The target is the glycerol operon regulatory protein from Actinomycetes.

Target sequence: MATRVTHLIPTDPPEPVSRSVGARPTDRPASQTLDRGLRVLEHVSEAGVALSVAEIARQLGLHRSITYRMLRTLEDHGLLSRDERGRYQPGAGLAVLAGRFTPQLRAIAGPHLLRLAITAEKTAFLVVRHGAEVVTVEVVEPPTAAAHVSYRPGLRHPVDRGAPGIALLAGSPAIPGERAEVERARRTGWTTSSSEVIQGFRAVAAPVYDRTGACRAAIAVVFAGRAELPSLGNLVLQSAEAVGKDL

Starting minibinder sequence: MKEEAKRLLERLLEIQKEIFKILIKEGVDPKSKEKLYLIYRKVKALYRNVANYKPDGEDDLDYFERVRSVIKELEKEIADFVEEMIEKLRSR

Folding the sequences together gives this model.
């Protein structure tokens, strides 16, 4: 139904609980020029269609001259390329950079995330720990998802809050003073949170252990409203275990 | 141009639903599901871009022609995938 399609488009996802929950100084980047260039790279890489300079500038709210210079720089580094009509799309340099990060985790987890998102009818995502932060590296949104959320690849938040962070901490050696939820997650294999990352949203997460027992990631779902938490927790846990077996 | 964007979004949503039907089938091997999942990601990426497109009046026709071309390519990828899957099942 045409009306339903328009109303289901996640054009304005809910903001995180606070700007600081993203745990990055994106409001105040250390280099505005580099930050703008990275935003251009991400936008073009995520578009699914080659875009003109004018389209990119308009979609990002940037001046055309600034956008053009950034596109040229990204092209010079092979991170973007142009089609035969001069429109911008991803470049082969992205594959080189990605090949130095553990791409096998994403490839193995993808089908399991998809099964989870379908079965739960909720946005499912894969996170990794980077220092004191949780980084979202893969997101699967089913077409029937009722709630709109701002989880996307690259989202960061502190590891000490939210179900994804608690799951990653549960996969780490215990330290004094941990939240009680971390110890409980170690025992049960999954955990939940409410309004810790995105106001009004709940999450359920489980750590992913590889065959050596090392925690490599966490699998999570995010949603608004009600859910049968024990049932959902078991589903998320099973998905995390399945990913771990395939690692 | 609003009407064209609406048509394309409906088509992309239908493609997403058809891919979902295949992905939830029990007899499809994990490797085939991985290939289809990558196509699904491309469809969702295009959907988001079309959904957020702001018409400018003069370049809209060219933009929508590009989108239609990408959809045609994605449909071909899906058709090739389905043929490959049918052949795998017949070779058993």
């Amino acid at each position: 139904m045409a009306t339903r399609v328009t109303h289901l488009i996640p054009t304005d996802p809910p903001e995180p609980v606070s700007r600081s929950v993203g745990a990055r100084p994106t409001d105040r980047p250390a280099s505005q020029t580099l930050d703008r260039g990275l935003r251009v790279l991400e936008h073009v890489s995520e578009a699914g269609v080659a875009l003109s300079v004018a389209e990119i500038a308009r979609q990002l709210g940037l001046h055309r001259s600034i956008t053009y210079r950034m596109l040229r720089t990204l092209e010079d580094h092979g991170l973007l390329s142009r089609d035969e009509r001069g429109r911008y799309q991803p470049g082969a340099g992205l594959a080189v950079l990605a090949g130095r990060f553990t791409p096998q985790l994403r490839a193995i987890a993808g089908p399991h995330l998809l099964r989870l998102a379908i079965t739960a009818e909720k946005t499912a995502f894969l996170v990794v720990r980077h220092g004191a932060e949780v980084v979202t590296v893969e997101v699967v949104e089913p077409p029937t998802a009722a709630a709109h959320v701002s989880y996307r690849p690259g989202l960061r938040h502190p590891v000490d809050r939210g179900a994804p962070g608690i799951a990653l901490l549960a996969g780490s050696p215990a330290i004094p003073g941990e939240r009680a939820e971390v110890e409980r997650a170690r025992r049960t294999g999954w955990t939940t949170s409410s309004s810790e990352v995105i106001q009004g949203f709940r999450a359920v997460a489980a750590p992913v252990y590889d065959r050596t027992g090392a925690c490599r990631a966490a699998i999570a779902v995010v949603f608004a409203g009600r859910a049968e938490l024990p049932s959902l927790g078991n589903l998320v846990l099973q998905s995390a275990e399945a990913v771990g077996k395939d690692l | 141009m609003k009407e064209e964007a609406k048509r394309l979004l409906e088509r992309l949503l239908e493609i997403q639903k058809e891919i979902f039907k295949i992905l939830i089938k029990e007899g499809v091997d994990p490797k085939s599901k991985e290939k289809l999942y990558l196509i699904y990601r491309k469809v969702k990426a295009l959907y988001r871009n079309v959904a957020n497109y702001k018409p400018d009046g003069e370049d809209d026709l060219d933009y929508f022609e590009r989108v239609r071309s990408v959809i045609k390519e994605l449909e071909k990828e899906i058709a090739d995938f389905v043929e490959e899957m049918i052949e795998k099942l017949r070779s058993r």

All structures and binding effects described here come from prediction, and none has been measured.

## Mutant 1: Lys54Gln

The first swap replaces a lysine in a binder loop with neutral glutamine. The starting design cannot be placed reliably on the target, so Lys54 has no assignable partners. In silico, the mutant performs about the same. Its placement is just as uncertain, and the starting sequence remains the working design.

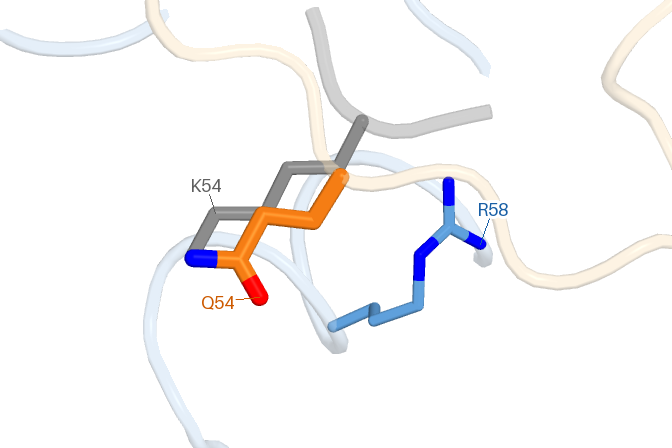
Lys54Gln near target Arg58, with the old side chain gray, the new one orange and target residues blue. Only one of the repeated predictions is pictured each time, with dashes for its possible hydrogen bonds; the text counts only contacts that most of the models share.

## Mutant 2: Gln16Arg

Gln16, in binder helix 1, also lacks assignable partners, and arginine adds length and positive charge. The mutant underperforms in silico and is dropped. With neither version docked convincingly, contacts cannot explain why.

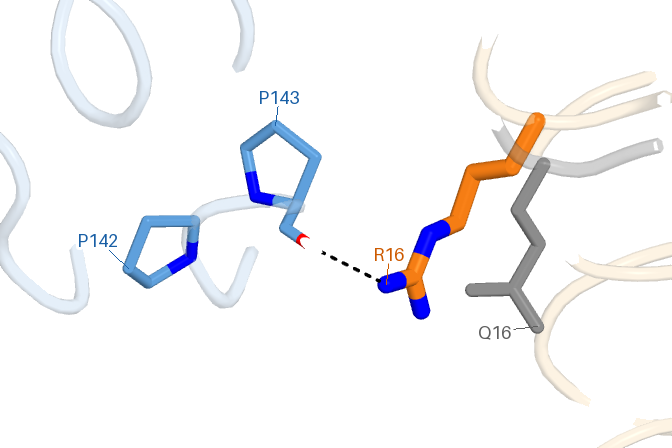
Gln16Arg with target Pro142 and Pro143.

## Mutant 3: Glu34Trp

In binder helix 2, a large aromatic replaces acidic Glu34, whose contacts are likewise undefined. This mutant far outperforms the starting sequence in silico and becomes the working design.

The binder now takes a well-defined position. Trp34 lies against Gly110, Pro111 and Leu114 of a target helix and Glu138 and Val140 of a target strand. Its broad indole ring probably anchors the binder by covering this largely nonpolar patch, where burying a glutamate would be costly.

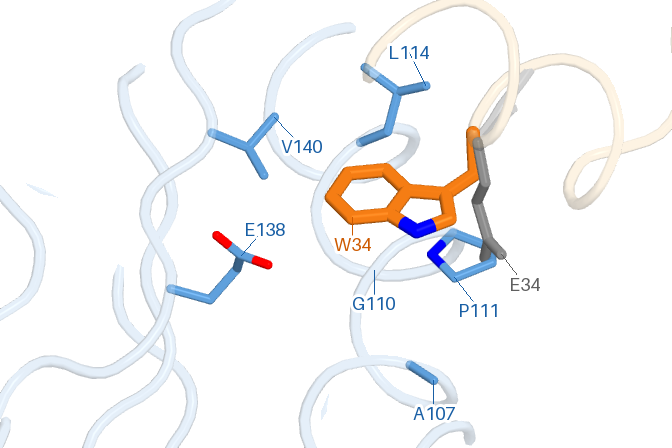
Glu34Trp, with the old binder overlaid on the new pose, among target Gly110, Pro111, Leu114, Glu138 and Val140.

## Mutant 4: Glu87Arg

This swap reverses the charge of Glu87, a residue in binder helix 3 with no persistent target contact. The computed result is essentially unchanged, so glutamate stays. Arginine finds no partner either, presumably because the position is too far from the interface.

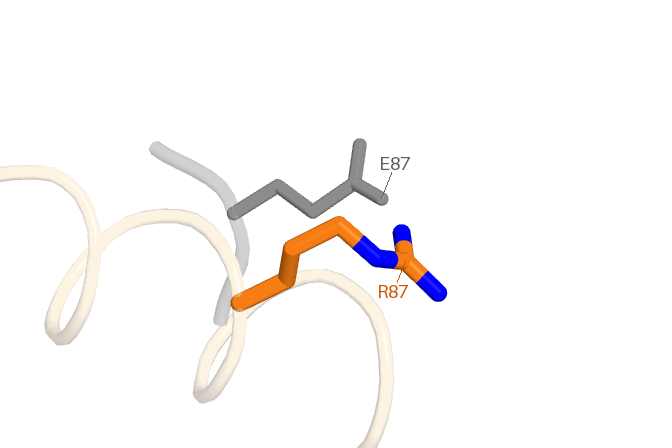
Glu87Arg, with no target residue near enough to draw.

## Mutant 5: Arg66Tyr

Tyrosine replaces Arg66 of binder helix 3. The arginine forms a salt bridge with target Glu55, hydrogen-bonds to the backbone of target Ala50, and rests against target Arg87 despite their like charges. In silico, the swap underperforms and is discarded.

Tyr66 keeps the hydrogen bond and packs against target Val49, Ala50 and Arg87, but cannot form the salt bridge. Elsewhere, binder Leu23 reaches target Pro143, while binder Asn49 leaves target Ala47 and binder Asp62 loses its salt bridge to target Arg87. The lost charge pairs seem to outweigh the added packing.

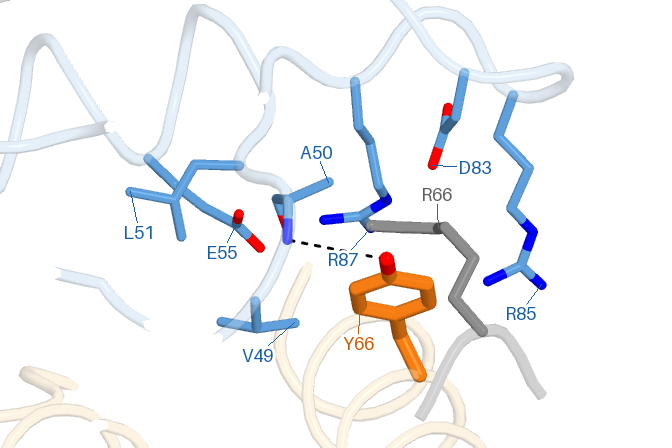
Arg66Tyr among target Val49, Ala50, Glu55 and Arg87.

## Mutant 6: Pro30Asp

Pro30, in binder helix 2, only grazes target Pro111. With aspartate in its place, the mutant outperforms the working design in silico, and the swap is carried forward alongside Trp34. Asp30 lies against target Arg115 and forms a salt bridge with it. The likely benefit is a complementary charge at the rim of the patch that Trp34 covers.

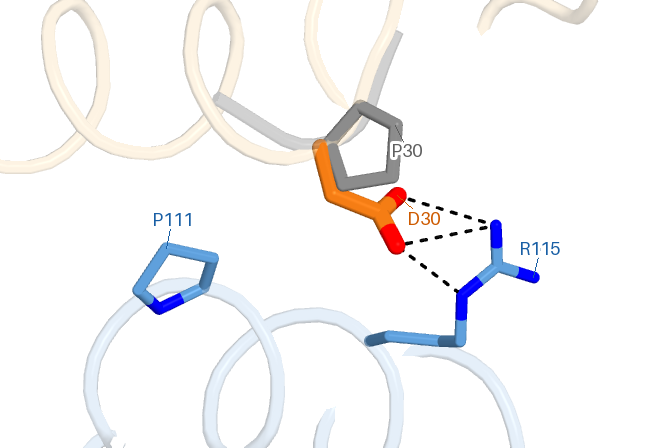
Pro30Asp beside target Pro111 and Arg115.

## Mutant 7: Tyr53His

A smaller ring replaces Tyr53, a binder loop residue that brushes target Glu55, Arg58 and Gln59. The two versions come out about level in silico, and tyrosine is retained. His53 skims only Arg58 and Gln59. Binder Asn49 gains a hydrogen bond to target Gln59 and binder Tyr63 meets target Glu55, apparently without net benefit.

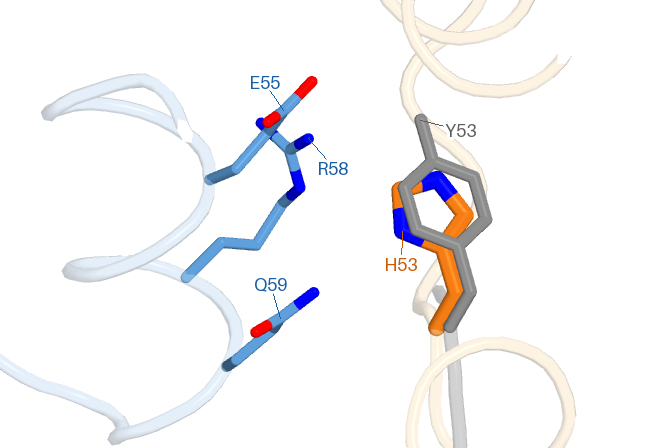
Tyr53His with target Glu55, Arg58 and Gln59.

## Mutant 8: Asn49His

Asn49 of binder helix 2 rests against target Ala47. Histidine here roughly matches the working design in silico and is not adopted. Its ring touches target Leu51 as well as Ala47, while binder Tyr53 gains a hydrogen bond to target Arg58 and binder Lys54 meets target Gln59. Additional contacts evidently need not improve predicted binding.

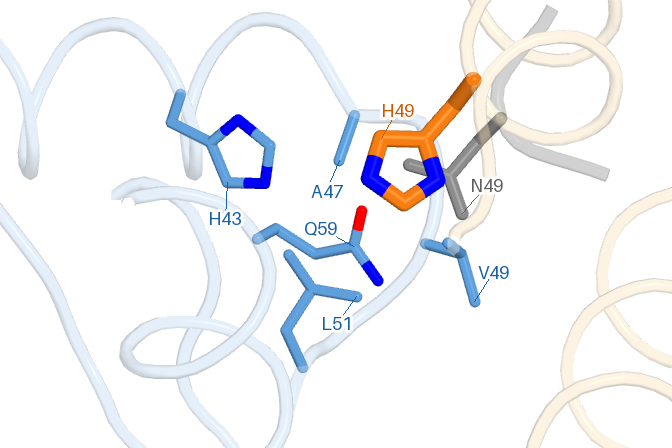
Asn49His near target Ala47, Leu51 and Gln59.

## Mutant 9: Arg48Gly

Glycine removes the side chain of Arg48, which sits in binder helix 2 without any lasting hold on the target. Performance in silico hardly moves, and the working design keeps arginine. Gly48 makes no regular contact either, suggesting that this side chain contributes little to the interface.

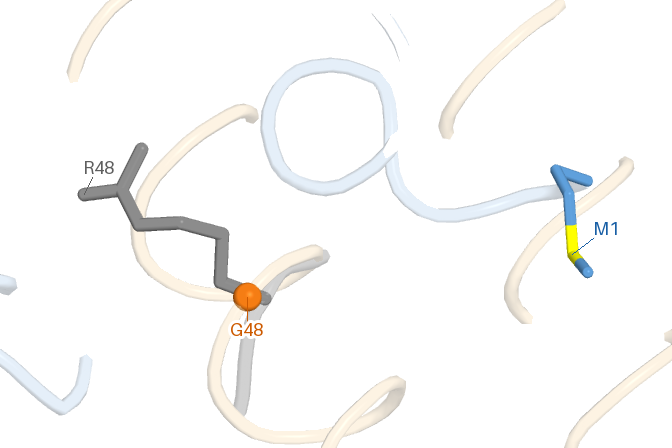
Arg48Gly with target Met1.

## Mutant 10: Tyr40Arg

Tyr40, in binder helix 2, makes glancing contact with target Pro143. Swapping it for arginine gives a near tie in silico, so nothing is carried forward. Arg40 lies more fully against the proline, but this closer fit appears to be worth little.

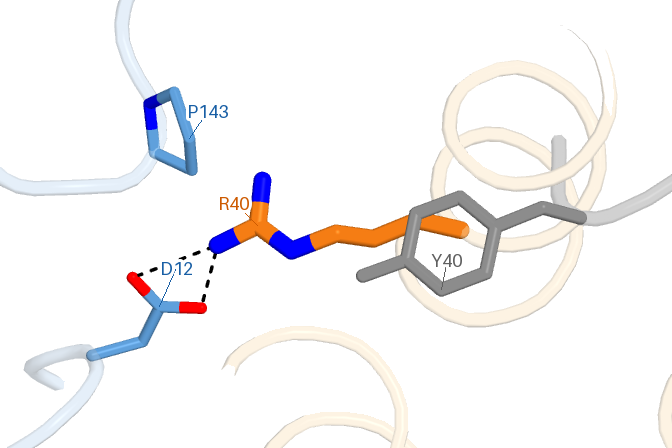
Tyr40Arg near target Asp12 and Pro143.

## Mutant 11: Ala45Phe

A bulky ring replaces Ala45 of binder helix 2, which lightly touches target Glu46, Ala47 and Gly48. The mutant neither outperforms nor underperforms in silico and is set aside. Phe45 presses against Glu46, and the binder shifts on the target. The extra bulk may be accommodated by this movement instead of filling a useful pocket.

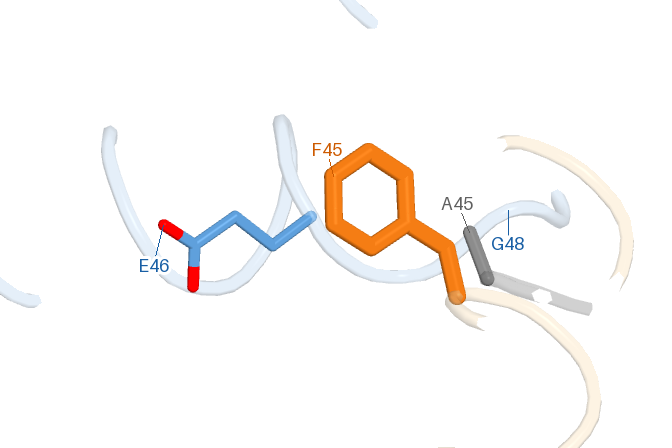
Ala45Phe beside target Glu46 and Gly48.

## Mutant 12: Asp56Tyr

Binder loop residue Asp56 lies against target Arg58 and forms a salt bridge with it. Tyrosine performs comparably in silico, and aspartate remains. Tyr56 preserves the packing without the charge pair. Either this salt bridge matters little, or an aromatic ring next to arginine compensates for it.

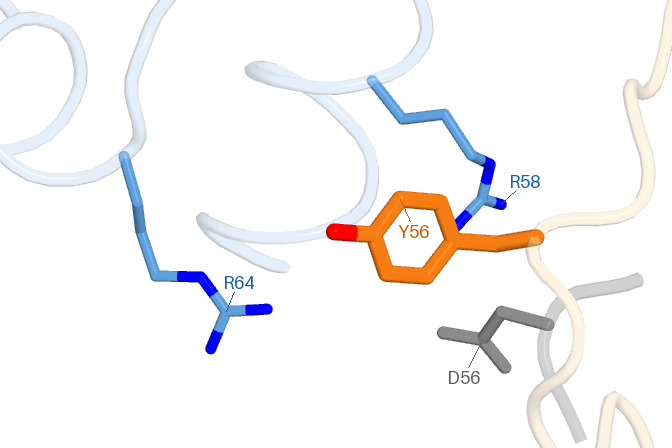
Asp56Tyr with target Arg58 and Arg64.

## Mutant 13: Asp80Glu

This swap lengthens Asp80, in binder helix 3, while keeping its charge. The aspartate has no consistent target partner. No appreciable difference emerges in silico, and the working design stands. Glutamate also stays clear of the target, which probably explains the tie.

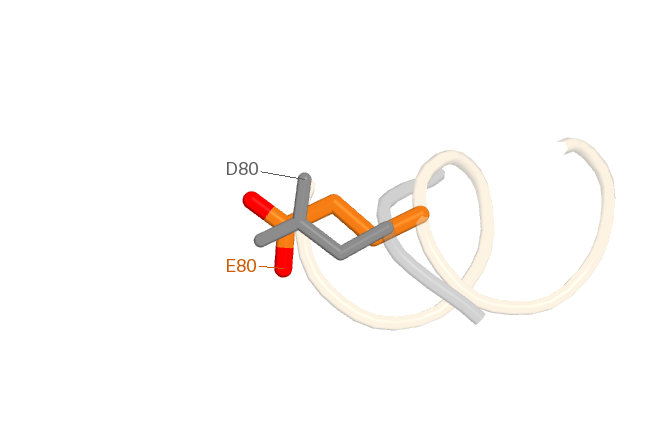
Asp80Glu, with no target residue within drawing range.

## Mutant 14: Trp34Ser

Small, polar serine replaces binder Trp34, which covers target Gly110, Pro111, Leu114, Glu138 and Val140. The mutant underperforms by a wide margin in silico, so tryptophan stays. With Ser34, the binder can no longer be placed reliably, as was true with Glu34. Removing the original negative charge thus seems insufficient, and the benefit probably comes from tryptophan's large nonpolar surface.

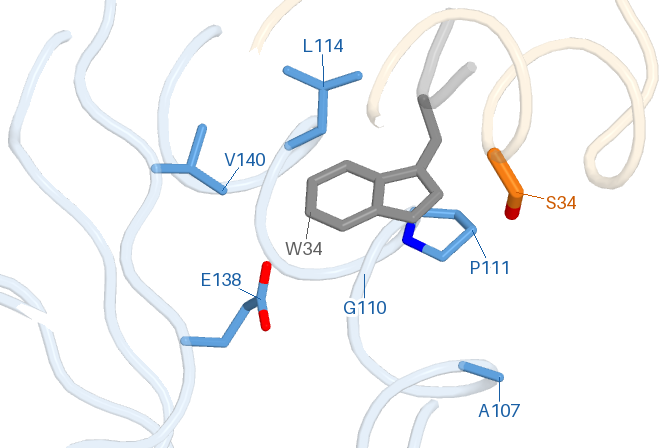
Trp34Ser among target Gly110, Pro111, Leu114, Glu138 and Val140.

## Mutant 15: Lys33Leu

Lys33 of binder helix 2 just reaches target Leu114. The leucine mutant outperforms in silico and becomes the working design.

Leu33 itself still only grazes Leu114, so its own contact does not explain the gain. Elsewhere, binder Ile24, Asp30 and Tyr37 gain packing against target Ile118, Pro111 and Pro143, respectively. Binder Phe20 leaves target Thr144, and binder Arg41 loses a hydrogen bond to the backbone of target Val139. Leucine may help indirectly by letting nearby residues settle onto nonpolar surface.

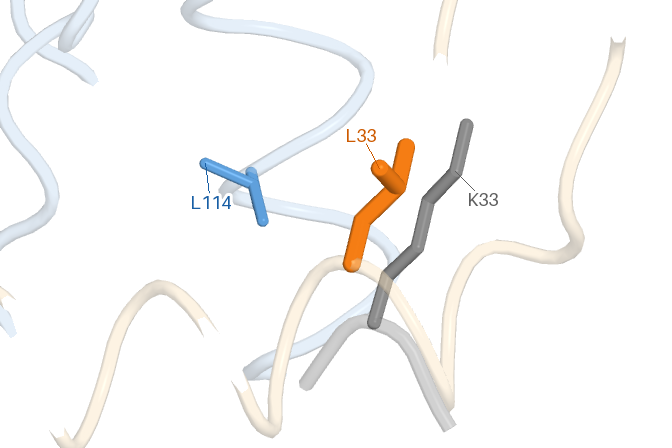
Lys33Leu beside target Leu114.

## Mutant 16: Tyr37Val

Valine replaces Tyr37 of binder helix 2. The tyrosine spans target Leu114, Val140 and Pro143 and hydrogen-bonds to the backbone of target Glu141. In silico, this mutant underperforms severely and is rejected.

Val37 retains only the Leu114 contact, and binder Tyr40 loses its packing against Pro143. Binder Phe20 now meets Leu114 and binder Arg41 regains its bond to target Val139, but these do not make up the loss. Valine is probably too short to span the patch, and it has no hydroxyl to offer the backbone.

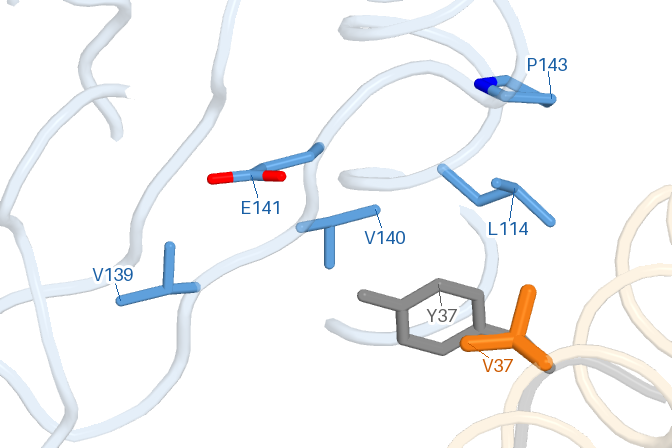
Tyr37Val with target Leu114, Val139, Val140, Glu141 and Pro143.

## The resulting design

The best design overall is mutant 15, which combines Pro30Asp, Lys33Leu and Glu34Trp. It far outperforms the starting sequence in silico, and its interface is predicted with confidence.

Final sequence: MKEEAKRLLERLLEIQKEIFKILIKEGVDDKSLWKLYLIYRKVKALYRNVANYKPDGEDDLDYFERVRSVIKELEKEIADFVEEMIEKLRSR

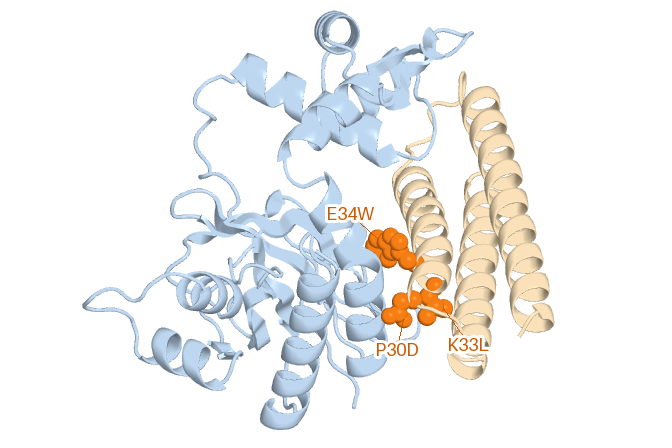
The final complex, with the target pale blue, the binder pale orange and side chains that differ from the start as orange spheres.

The predictions favor large aromatics on binder helix 2, laid across the target's nonpolar surface around Pro111, Leu114, Val140 and Pro143. Tryptophan suits position 34, and tyrosine at 37 supplies both a ring and a hydrogen bond to the target backbone. Nearby, they favor aspartate at 30, facing target Arg115, and leucine over lysine at 33. On binder helix 3, arginine at 66 is preferred to tyrosine, probably because it pairs with target Glu55 and preserves the pairing of binder Asp62 with target Arg87.

The choices to avoid in silico are small or acidic residues at 34, a short side chain at 37, loss of the charge at 66 and, for unexplained reasons, arginine at 16. The swaps tried at binder positions 40, 45, 49, 53 and 56 alter contacts with little predicted effect, and those at the noncontacting positions 48, 80 and 87 offer no computed gain.